The target was a helix-turn-helix domain-containing protein from Clostridium perfringens, possibly just one domain of it. The site considered here spanned helices, strands and loops, with a mixture of charged, polar and nonpolar side chains.

Target sequence: MDGYTYVRHDIIRNGNINTDAKFVYLNLAYLDGNENIKENQKKRLMELTNFSDKKIDKLLNDLIKIGYVQKCEYIKDSKKISYYDIKEEYKYHGEE

Starting antibody Fv: VH: QVQLVQSGAEVKKPGSSVKVSCKASGGSLNNVPVHWVRQAPGQGLEYLGYIIISRGTINYNEKFKGRVTITADKSTSTAYMELSSLRSEDTAVYYCARDKAKRAYEQPGYWGQGTMVTVSS VL: DVVMTQSPLSLPVTLGQPASISCRSSQSLETYEGDIFLYWFQQRPGQSPRRLIYKGSNRSSGVPDRFSGSGSGTDFTLKISRVEAEDVGVYYCMQSKYQPRTFGQGTKLEIK

The two are predicted to dock like this:
Amino acid sequence: MDGYTYVRHDIIRNGNINTDAKFVYLNLAYLDGNENIKENQKKRLMELTNFSDKKIDKLLNDLIKIGYVQKCEYIKDSKKISYYDIKEEYKYHGEE
Amino acid sequence: QVQLVQSGAEVKKPGSSVKVSCKASGGSLNNVPVHWVRQAPGQGLEYLGYIIISRGTINYNEKFKGRVTITADKSTSTAYMELSSLRSEDTAVYYCARDKAKRAYEQPGYWGQGTMVTVSS
Amino acid sequence: DVVMTQSPLSLPVTLGQPASISCRSSQSLETYEGDIFLYWFQQRPGQSPRRLIYKGSNRSSGVPDRFSGSGSGTDFTLKISRVEAEDVGVYYCMQSKYQPRTFGQGTKLEIK
């Protein structure tokens, strides 16, 4: 059984974006659709990309500055969890 | 059509908090962004943040993080905005609004009637 | 924050004449693929805002075709081809490309 991760062409075709940042973006899109895990998002990104903690932080900030990614809060069991999410305008929402 | 109904006007003292509610009368707020925007008297619009109730996702304007709390009750399809440590410059009409298009998060399309919050000594 | 600058701030217009409102952003609101995250709202006296134009040039449902939006990059325009009495109010542009969403200062349209 195969899975798919959808990304808009904008991130793919934008040649002014660091390739490592595109790879982090792709993994954010994967996690949002396939692994409902927000508590340990940065650790999971490090595993998927093989990037250091510091490098992930820099790349996420770069994606925020150019307007692809935003910080969000998620509440689980009365605890607030901060995580990074692709802006809703860039997500695939399907029909409905 | 969806109508958004907000709680009534409030008069508050500096340092207190206010909680404004927003409920849909003809549909659900659960699966679309519900935005909060304010307008001081004679002034323009200022964005506060949004919630997507079904996802539990909240985004705040960083200028208000720590004073604004956005929450919801999924079972009643009601969104809430609470502003703490009120100051006179928080006097404004507070609006909720939802996206209009069912598949696109395009922007606030349906707006509530507004809730006047007056902060005075 | 992205600064949205509207001009004019006050716009007296004779009934039946055209009106034009400018909005300039401090950063491009255009995506690499050409989407425009620029929106126009109308607020009639004593009422809540309503959306007129989304994504630069698309009219919202129920908005008369005398309203049109245009522009790209950092420069955007809302036009009313023939102003009617019901068009009195304040018009705002808004961007959604960058956090936080920000509005222009508003343009008050009045019938002279």

Nothing was measured at the bench, and all structures and outcomes below came from computational prediction. Numbering runs sequentially along each chain. Each mutant was built on, and compared with, the best design so far, called the template. The first template was the starting Fv, which could not be placed reliably on the target.

The first mutant combined heavy-chain Arg103 to His, in CDR-H3, with light-chain Glu33 to Lys, in CDR-L1. Neither original residue had dependable contacts. It was predicted to bind more weakly. Its placement also remained uncertain, so no contact could explain the loss.

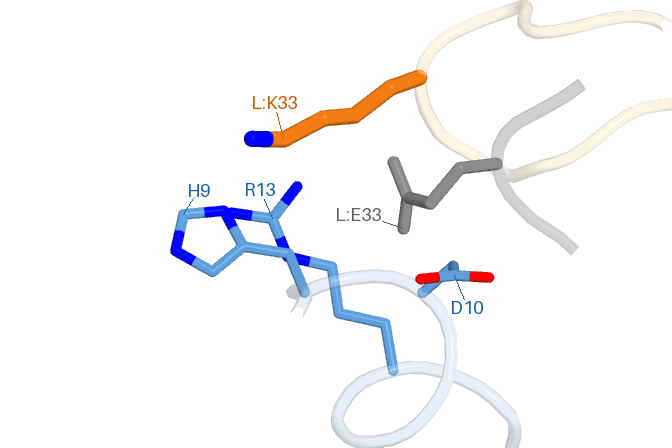
Light-chain Glu33 to Lys near target His9, Asp10 and Arg13, with the old side chain gray, the new one orange and the target's residues blue. Dashes in these pictures mark polar contacts in a single prediction; only those that persist from model to model count as bonds in the text.

Heavy-chain Ile58 to Lys, in CDR-H2, was then paired with light-chain Glu33 to Gln, again with no established contacts to start from. Predicted affinity was lower. Adding a positive charge and removing a negative one produced no trustworthy binding mode.

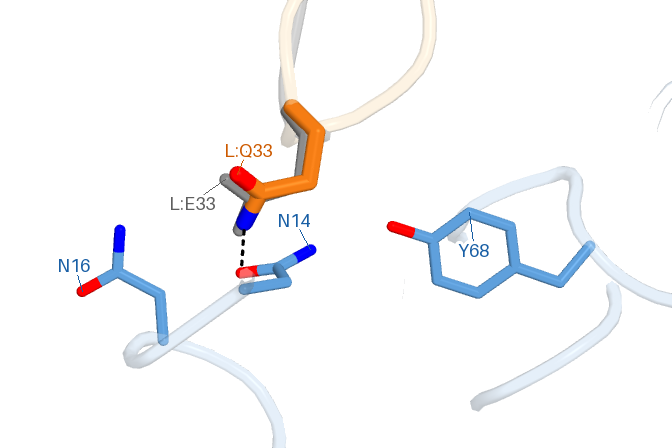
Light-chain Glu33 to Gln near target Asn14, Asn16 and Tyr68, with the old binder superimposed on the new pose.

Heavy-chain Tyr50 to Lys, in CDR-H2, and light-chain Glu33 to Asn were tried on the same unplaced template. The predicted effect was negative. The complex was still too uncertain to interpret, and the starting Fv remained the template.

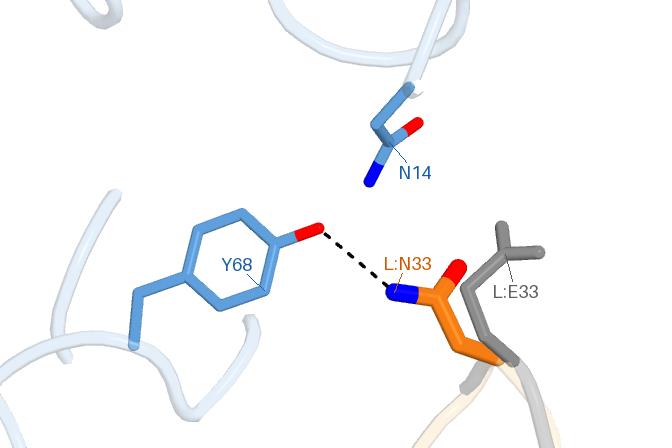
Light-chain Glu33 to Asn near target Asn14 and Tyr68, with the old binder superimposed on the new pose.

Next came heavy-chain Asn59 to Leu, in CDR-H2, and light-chain Glu33 to Asp, neither position having a known partner. This mutant was predicted to bind more tightly and became the template. It had a defined pose, with heavy-chain Leu59 against target Gln70. Light-chain Asp33 formed a salt bridge with target Arg13 and backbone-mediated hydrogen bonds with target Asp10, despite the closeness of the two acids. The shorter side chain may have positioned its charge better than glutamate did, although the leucine could also have been responsible.

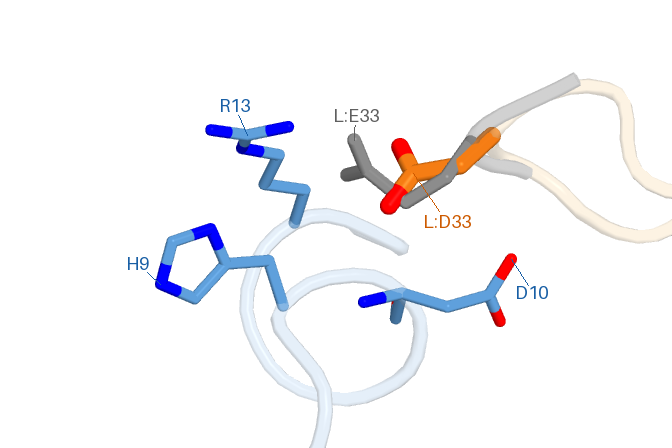
Light-chain Glu33 to Asp beside target His9, Asp10 and Arg13.

Heavy-chain Pro108 to Met changed a CDR-H3 residue with no persistent target contact, while light-chain Tyr98 to Phe changed a CDR-L3 ring resting on target Ile66 and Gly67. Predicted affinity was higher, and both mutations were kept. The phenylalanine covered the same patch, suggesting that the hydroxyl was dispensable, and the methionine found no regular partner. The contacts did not explain the gain.

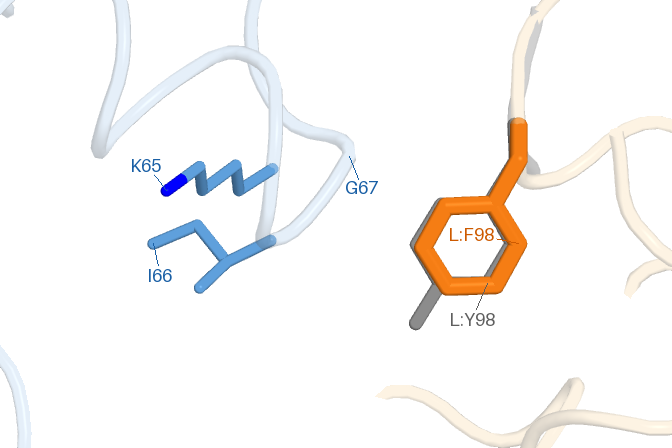
Light-chain Tyr98 to Phe beside target Lys65, Ile66 and Gly67.

In CDR-H3, heavy-chain Ala104 to Gly was combined with heavy-chain Tyr105 to Val. The alanine had lain against target Glu88 and Glu89, and the tyrosine had hydrogen-bonded to target Arg8. Predicted affinity was essentially unchanged, so the template stayed. The glycine only grazed the glutamates and the valine had no lasting contact. However, heavy-chain Arg103 gained a salt bridge with target Glu88 and packing against target His93, which perhaps compensated.

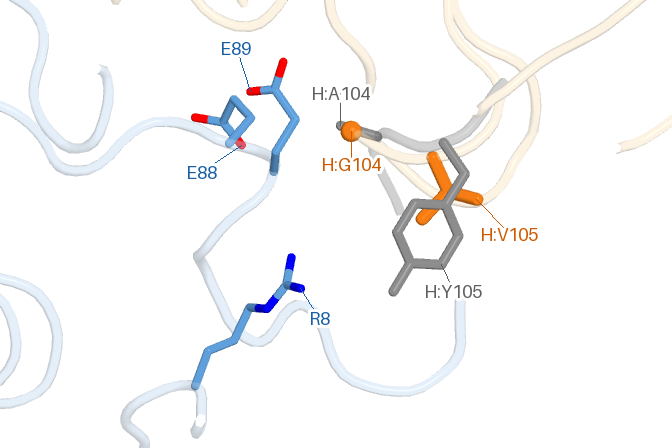
Heavy-chain Ala104 to Gly and Tyr105 to Val near target Arg8, Glu88 and Glu89.

Light-chain Thr31 to Ile, in CDR-L1, came with light-chain Lys97 to Arg, in CDR-L3. The threonine had touched target Tyr90, and the lysine's backbone had hydrogen-bonded to target Lys87. The mutant was expected to be a stronger binder and became the template. The isoleucine settled on target Ile66, Gly67 and Tyr68, while the arginine kept the existing bond and added one to the backbone of target Ile66. Nonpolar packing and arginine's longer reach plausibly outweighed the hydrogen bonds that CDR-L1 lost to target Asp10.

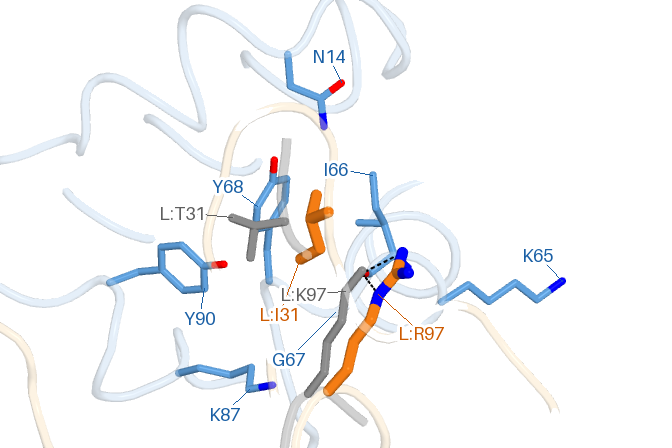
Light-chain Thr31 to Ile and Lys97 to Arg around target Ile66, Gly67, Tyr68, Lys87 and Tyr90.

Heavy-chain Lys102 to Arg altered a CDR-H3 residue that brushed target Glu96, and light-chain Phe37 to Leu removed a CDR-L1 ring lying against target Glu89 and Tyr90. The predicted effect was negative. The arginine made only glancing contacts, and the leucine retained target Glu89 but lost Tyr90. Light-chain Ile31 also slipped off target Ile66 and Gly67, so the ring may have helped seat the whole loop.

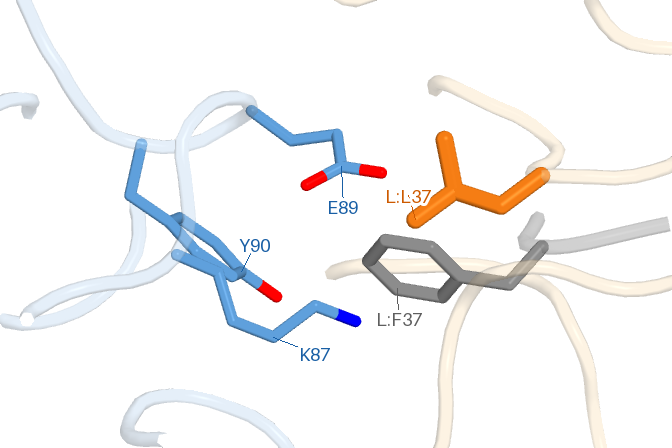
Light-chain Phe37 to Leu beside target Lys87, Glu89 and Tyr90.

Another mutant carried heavy-chain Pro33 to Arg, heavy-chain Tyr50 to Phe and light-chain Arg97 to Gly. The proline, in CDR-H1, had packed against target Glu88, the tyrosine had hydrogen-bonded to target Gln70, and the original arginine to target Ile66 and Lys87. Predicted affinity was far lower, and the Fv could no longer be placed with confidence. Crowding in CDR-H1, the missing hydroxyl and a more flexible CDR-L3 were all possible causes that could not be separated.

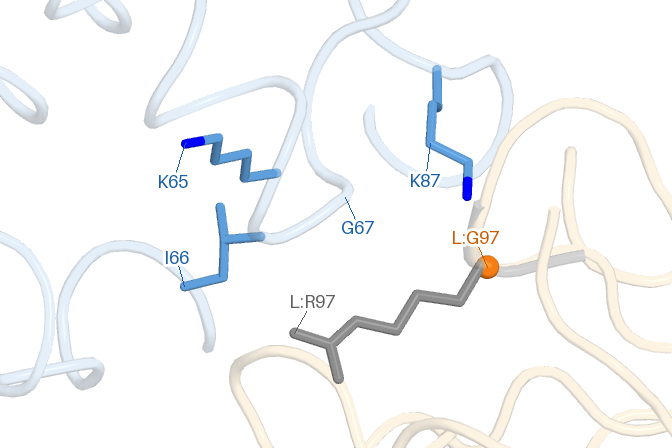
Light-chain Arg97 to Gly near target Ile66 and Lys87, with the mutant superimposed on the template's pose.

Light-chain Asp33 to Pro and Gly34 to Tyr changed the salt-bridge partner of target Arg13 and a neighbor that skimmed target Asp10. The mutant was predicted to bind more weakly. The proline touched target Arg13 but could not pair with its charge, and the tyrosine found no stable partner. Losing the salt bridge probably contributed, as may the loss of heavy-chain packing against target Glu88 and His93.

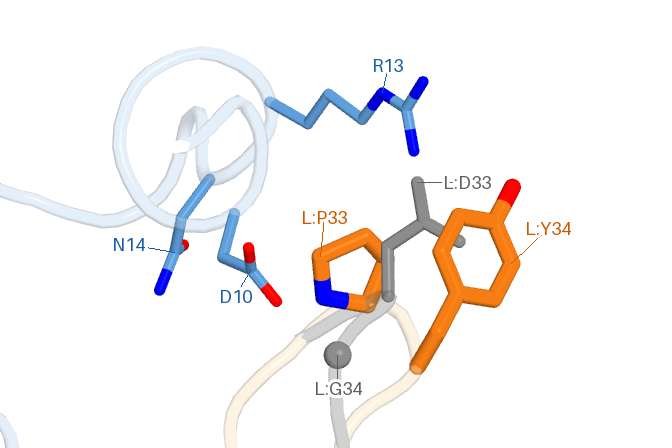
Light-chain Asp33 to Pro and Gly34 to Tyr near target Asp10, Arg13 and Asn14.

Heavy-chain Ile52 to Thr, in CDR-H2, was tested with the reversion of light-chain Ile31 to Thr. The former isoleucine had contacted target Glu88, and the latter target Ile66, Gly67 and Tyr68. This was expected to be a much weaker binder. Heavy-chain Thr52 scarcely reached the glutamate, while light-chain Thr31 left its patch to hydrogen-bond with target Asp10. That polar contact apparently did not replace the lost packing, which included that of heavy-chain Tyr105 against target Glu88 and His93.

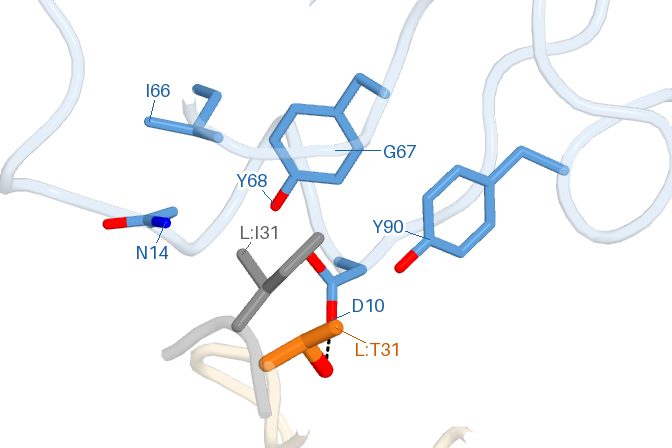
Light-chain Ile31 to Thr among target Asp10, Ile66, Gly67 and Tyr68.

Light-chain Asp33 to His was paired with light-chain Phe98 to Asp. In the template, the aspartate bridged to target Arg13, while the phenylalanine by now only grazed target Lys65. Predicted affinity was lower. The histidine lay against target Arg13 without a salt bridge, and the new aspartate made no consistent contact. As with proline, simply touching the arginine seemed a poor substitute for charge pairing, though the second mutation may have mattered too.

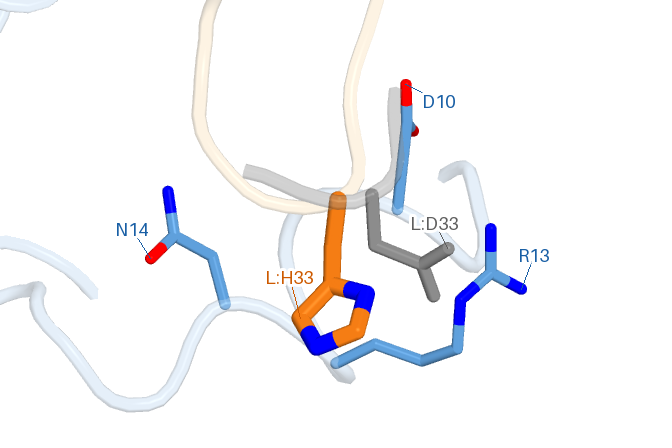
Light-chain Asp33 to His beside target Asp10, Arg13 and Asn14.

Heavy-chain Thr57 to His, in CDR-H2, was combined with light-chain Tyr32 to His and Gln99 to Ser. The threonine had packed against target Cys72 and Tyr83, hydrogen-bonding to the latter. The light-chain tyrosine had covered target Arg13 and Asn14, and the glutamine had hydrogen-bonded to target Gln70. The predicted effect was strongly negative. Heavy-chain His57 kept only the hydrogen bond, light-chain His32 kept only target Asn14, and the serine hardly reached target Gln70. These scattered losses probably added up.

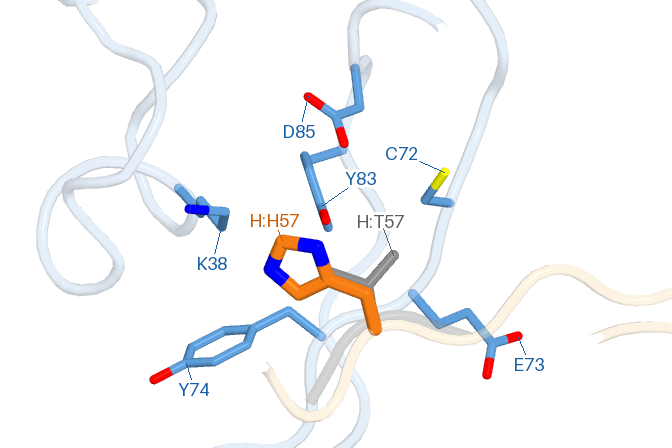
Heavy-chain Thr57 to His near target Cys72, Glu73 and Tyr83.

Heavy-chain Ile52 to Val and Ala101 to Pro were tried with light-chain Arg97 to His. The isoleucine had rested on target Glu88, the CDR-H3 alanine had brushed target Glu96, and the arginine had bonded to target Ile66 and Lys87. The mutant was expected to be a weaker binder. The valine made only faint contact with the glutamate it faced, and the proline met target His93. The histidine kept the backbone bond to target Lys87 but lost the bond to Ile66, a plausible cost of its shorter reach.

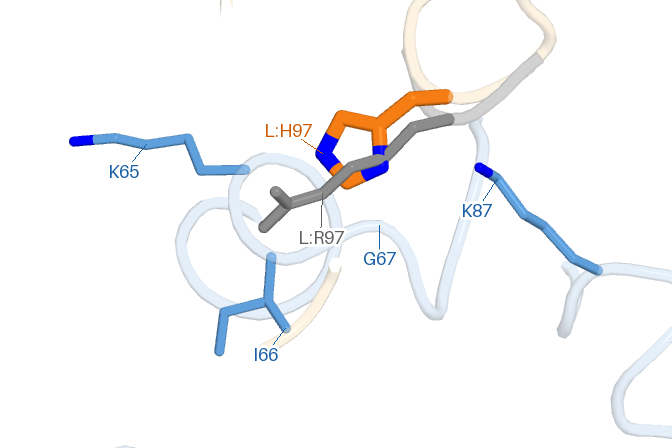
Light-chain Arg97 to His beside target Lys65, Ile66, Gly67 and Lys87.

Heavy-chain Tyr105 to Lys replaced a ring now lying against target Glu88, Glu89 and His93, while light-chain Ile31 to Val shortened the residue on target Ile66, Gly67 and Tyr68. Predicted affinity was lower. The lysine made no lasting contact despite the nearby acids, and the valine merely skimmed target Asp10 and Tyr90. Since an earlier mutant had lost this tyrosine at no net cost, suspicion fell somewhat more on the valine, although the templates differed.

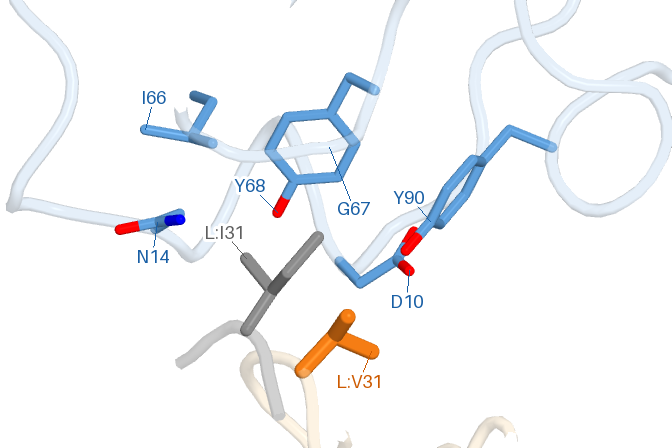
Light-chain Ile31 to Val among target Asp10, Ile66, Gly67, Tyr68 and Tyr90.

Heavy-chain Ile52 to Val appeared again, with light-chain Glu30 to Leu in CDR-L1 and light-chain Arg101 to Tyr in CDR-L3. Only the isoleucine had had a regular partner, target Glu88. The predicted effect was positive, and all three mutations entered the template. The valine lightly touched target Glu88, the tyrosine grazed target Lys87, and the leucine had no stable contact. New packing appeared elsewhere: heavy-chain Arg55 on target Lys91, light-chain Tyr32 on target Asn16, and light-chain Phe37 on target Lys87. The benefit may have come from resettled loops or from removing a positive charge near target Lys87.

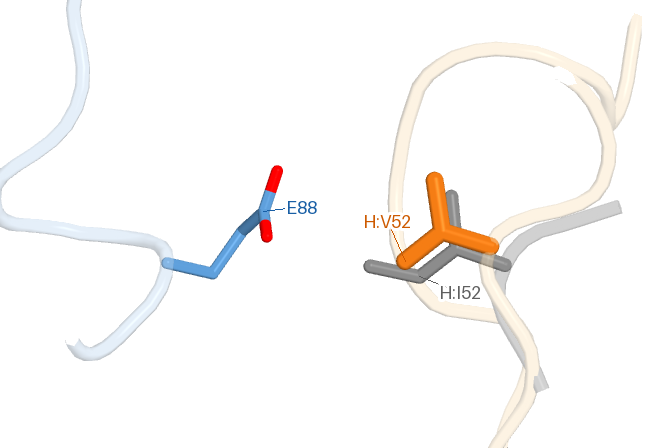
Heavy-chain Ile52 to Val beside target Glu88.

Heavy-chain Thr57 to Pro was paired with heavy-chain Asp99 to Asn, in CDR-H3. The threonine had engaged target Cys72 and Tyr83, while the aspartate had just reached target Glu96. The mutant was predicted to bind more weakly. The proline still met target Cys72 but lost both packing and hydrogen bonding to Tyr83, and the asparagine had no regular partner. Together with the earlier histidine, this suggested that threonine suited the spot by offering both compact packing and a hydroxyl.

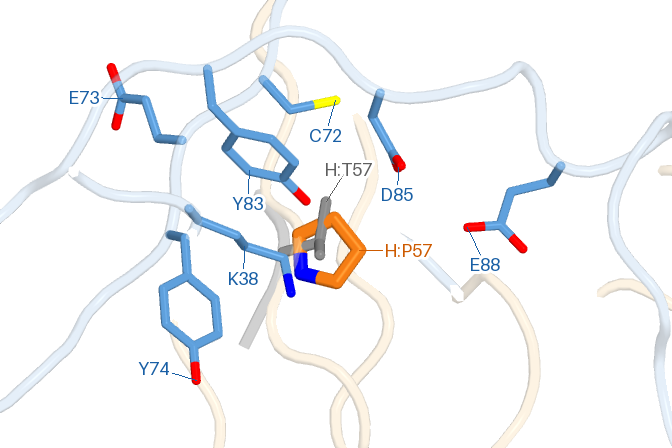
Heavy-chain Thr57 to Pro near target Cys72, Glu73 and Tyr83.

The reversion of heavy-chain Leu59 to Asn came with heavy-chain Gln107 to Leu, in CDR-H3. The original leucine had lain across target Gln70 and Cys72, and the glutamine had brushed target Glu89. Predicted affinity was lower. The asparagine hydrogen-bonded to the backbone of target Lys71, the new leucine made no persistent contact, and heavy-chain Thr57 lost its packing against target Tyr83. Nonpolar coverage of this strand seemed worth more than the new hydrogen bond.

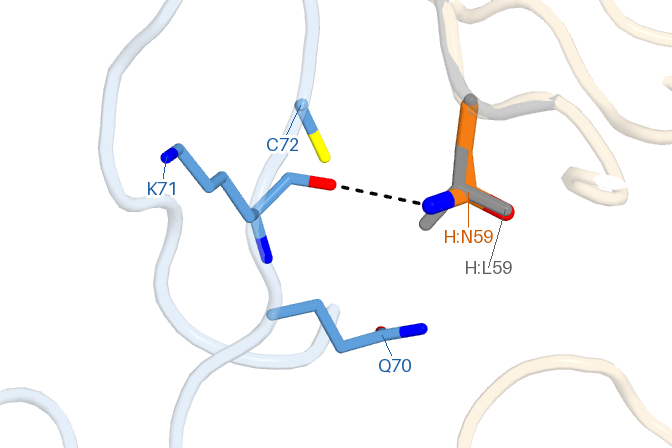
Heavy-chain Leu59 to Asn beside target Gln70, Lys71 and Cys72.

The best design overall carried heavy-chain Ile52 to Val, Asn59 to Leu and Pro108 to Met, plus light-chain Glu30 to Leu, Thr31 to Ile, Glu33 to Asp, Lys97 to Arg, Tyr98 to Phe and Arg101 to Tyr. It was predicted to bind far more tightly than the starting Fv, through a confidently modelled interface.

Its sequence: VH: QVQLVQSGAEVKKPGSSVKVSCKASGGSLNNVPVHWVRQAPGQGLEYLGYIVISRGTILYNEKFKGRVTITADKSTSTAYMELSSLRSEDTAVYYCARDKAKRAYEQMGYWGQGTMVTVSS VL: DVVMTQSPLSLPVTLGQPASISCRSSQSLLIYDGDIFLYWFQQRPGQSPRRLIYKGSNRSSGVPDRFSGSGSGTDFTLKISRVEAEDVGVYYCMQSRFQPYTFGQGTKLEIK

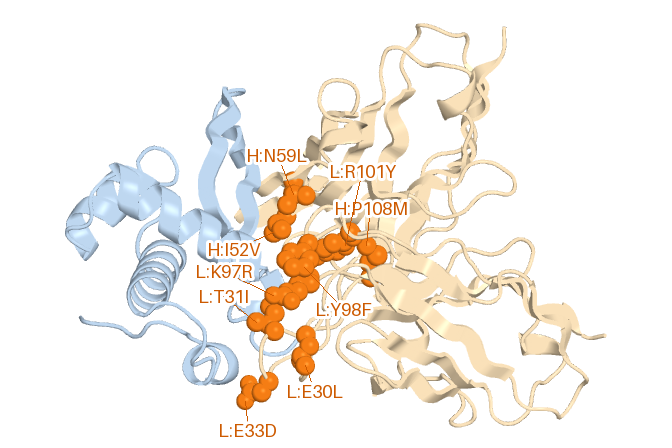
The whole final complex, with the target pale blue, the binder pale orange and the side chains that differ from the start as orange spheres.

Because mutations always came in groups, the preferences at single positions remained inferences. On the light chain, the predictions favored a short acid at 33 for target Arg13, isoleucine at 31 for the target's Ile66 to Tyr68 patch, and arginine at 97 to reach the backbone of target Ile66. They also favored large aromatic rings at light-chain 32 and 37, against target Arg13 and Tyr90 respectively, and light-chain Gln99 beside target Gln70.

On the heavy chain, they favored a small hydroxyl-bearing residue at 57 for target Cys72 and Tyr83, leucine at 59 over target Gln70 and Cys72, and a branched nonpolar residue at 52. The modelled interface also included heavy-chain Tyr50 bonded to target Gln70, heavy-chain Pro33 and Tyr105 around target Glu88, and salt bridges from heavy-chain Arg55 and Arg98 to target Glu88 and Glu96. The predictions argued against removing the acid at light-chain 33, shrinking light-chain 31, 37 or 97, and trading nonpolar packing for an isolated hydrogen bond.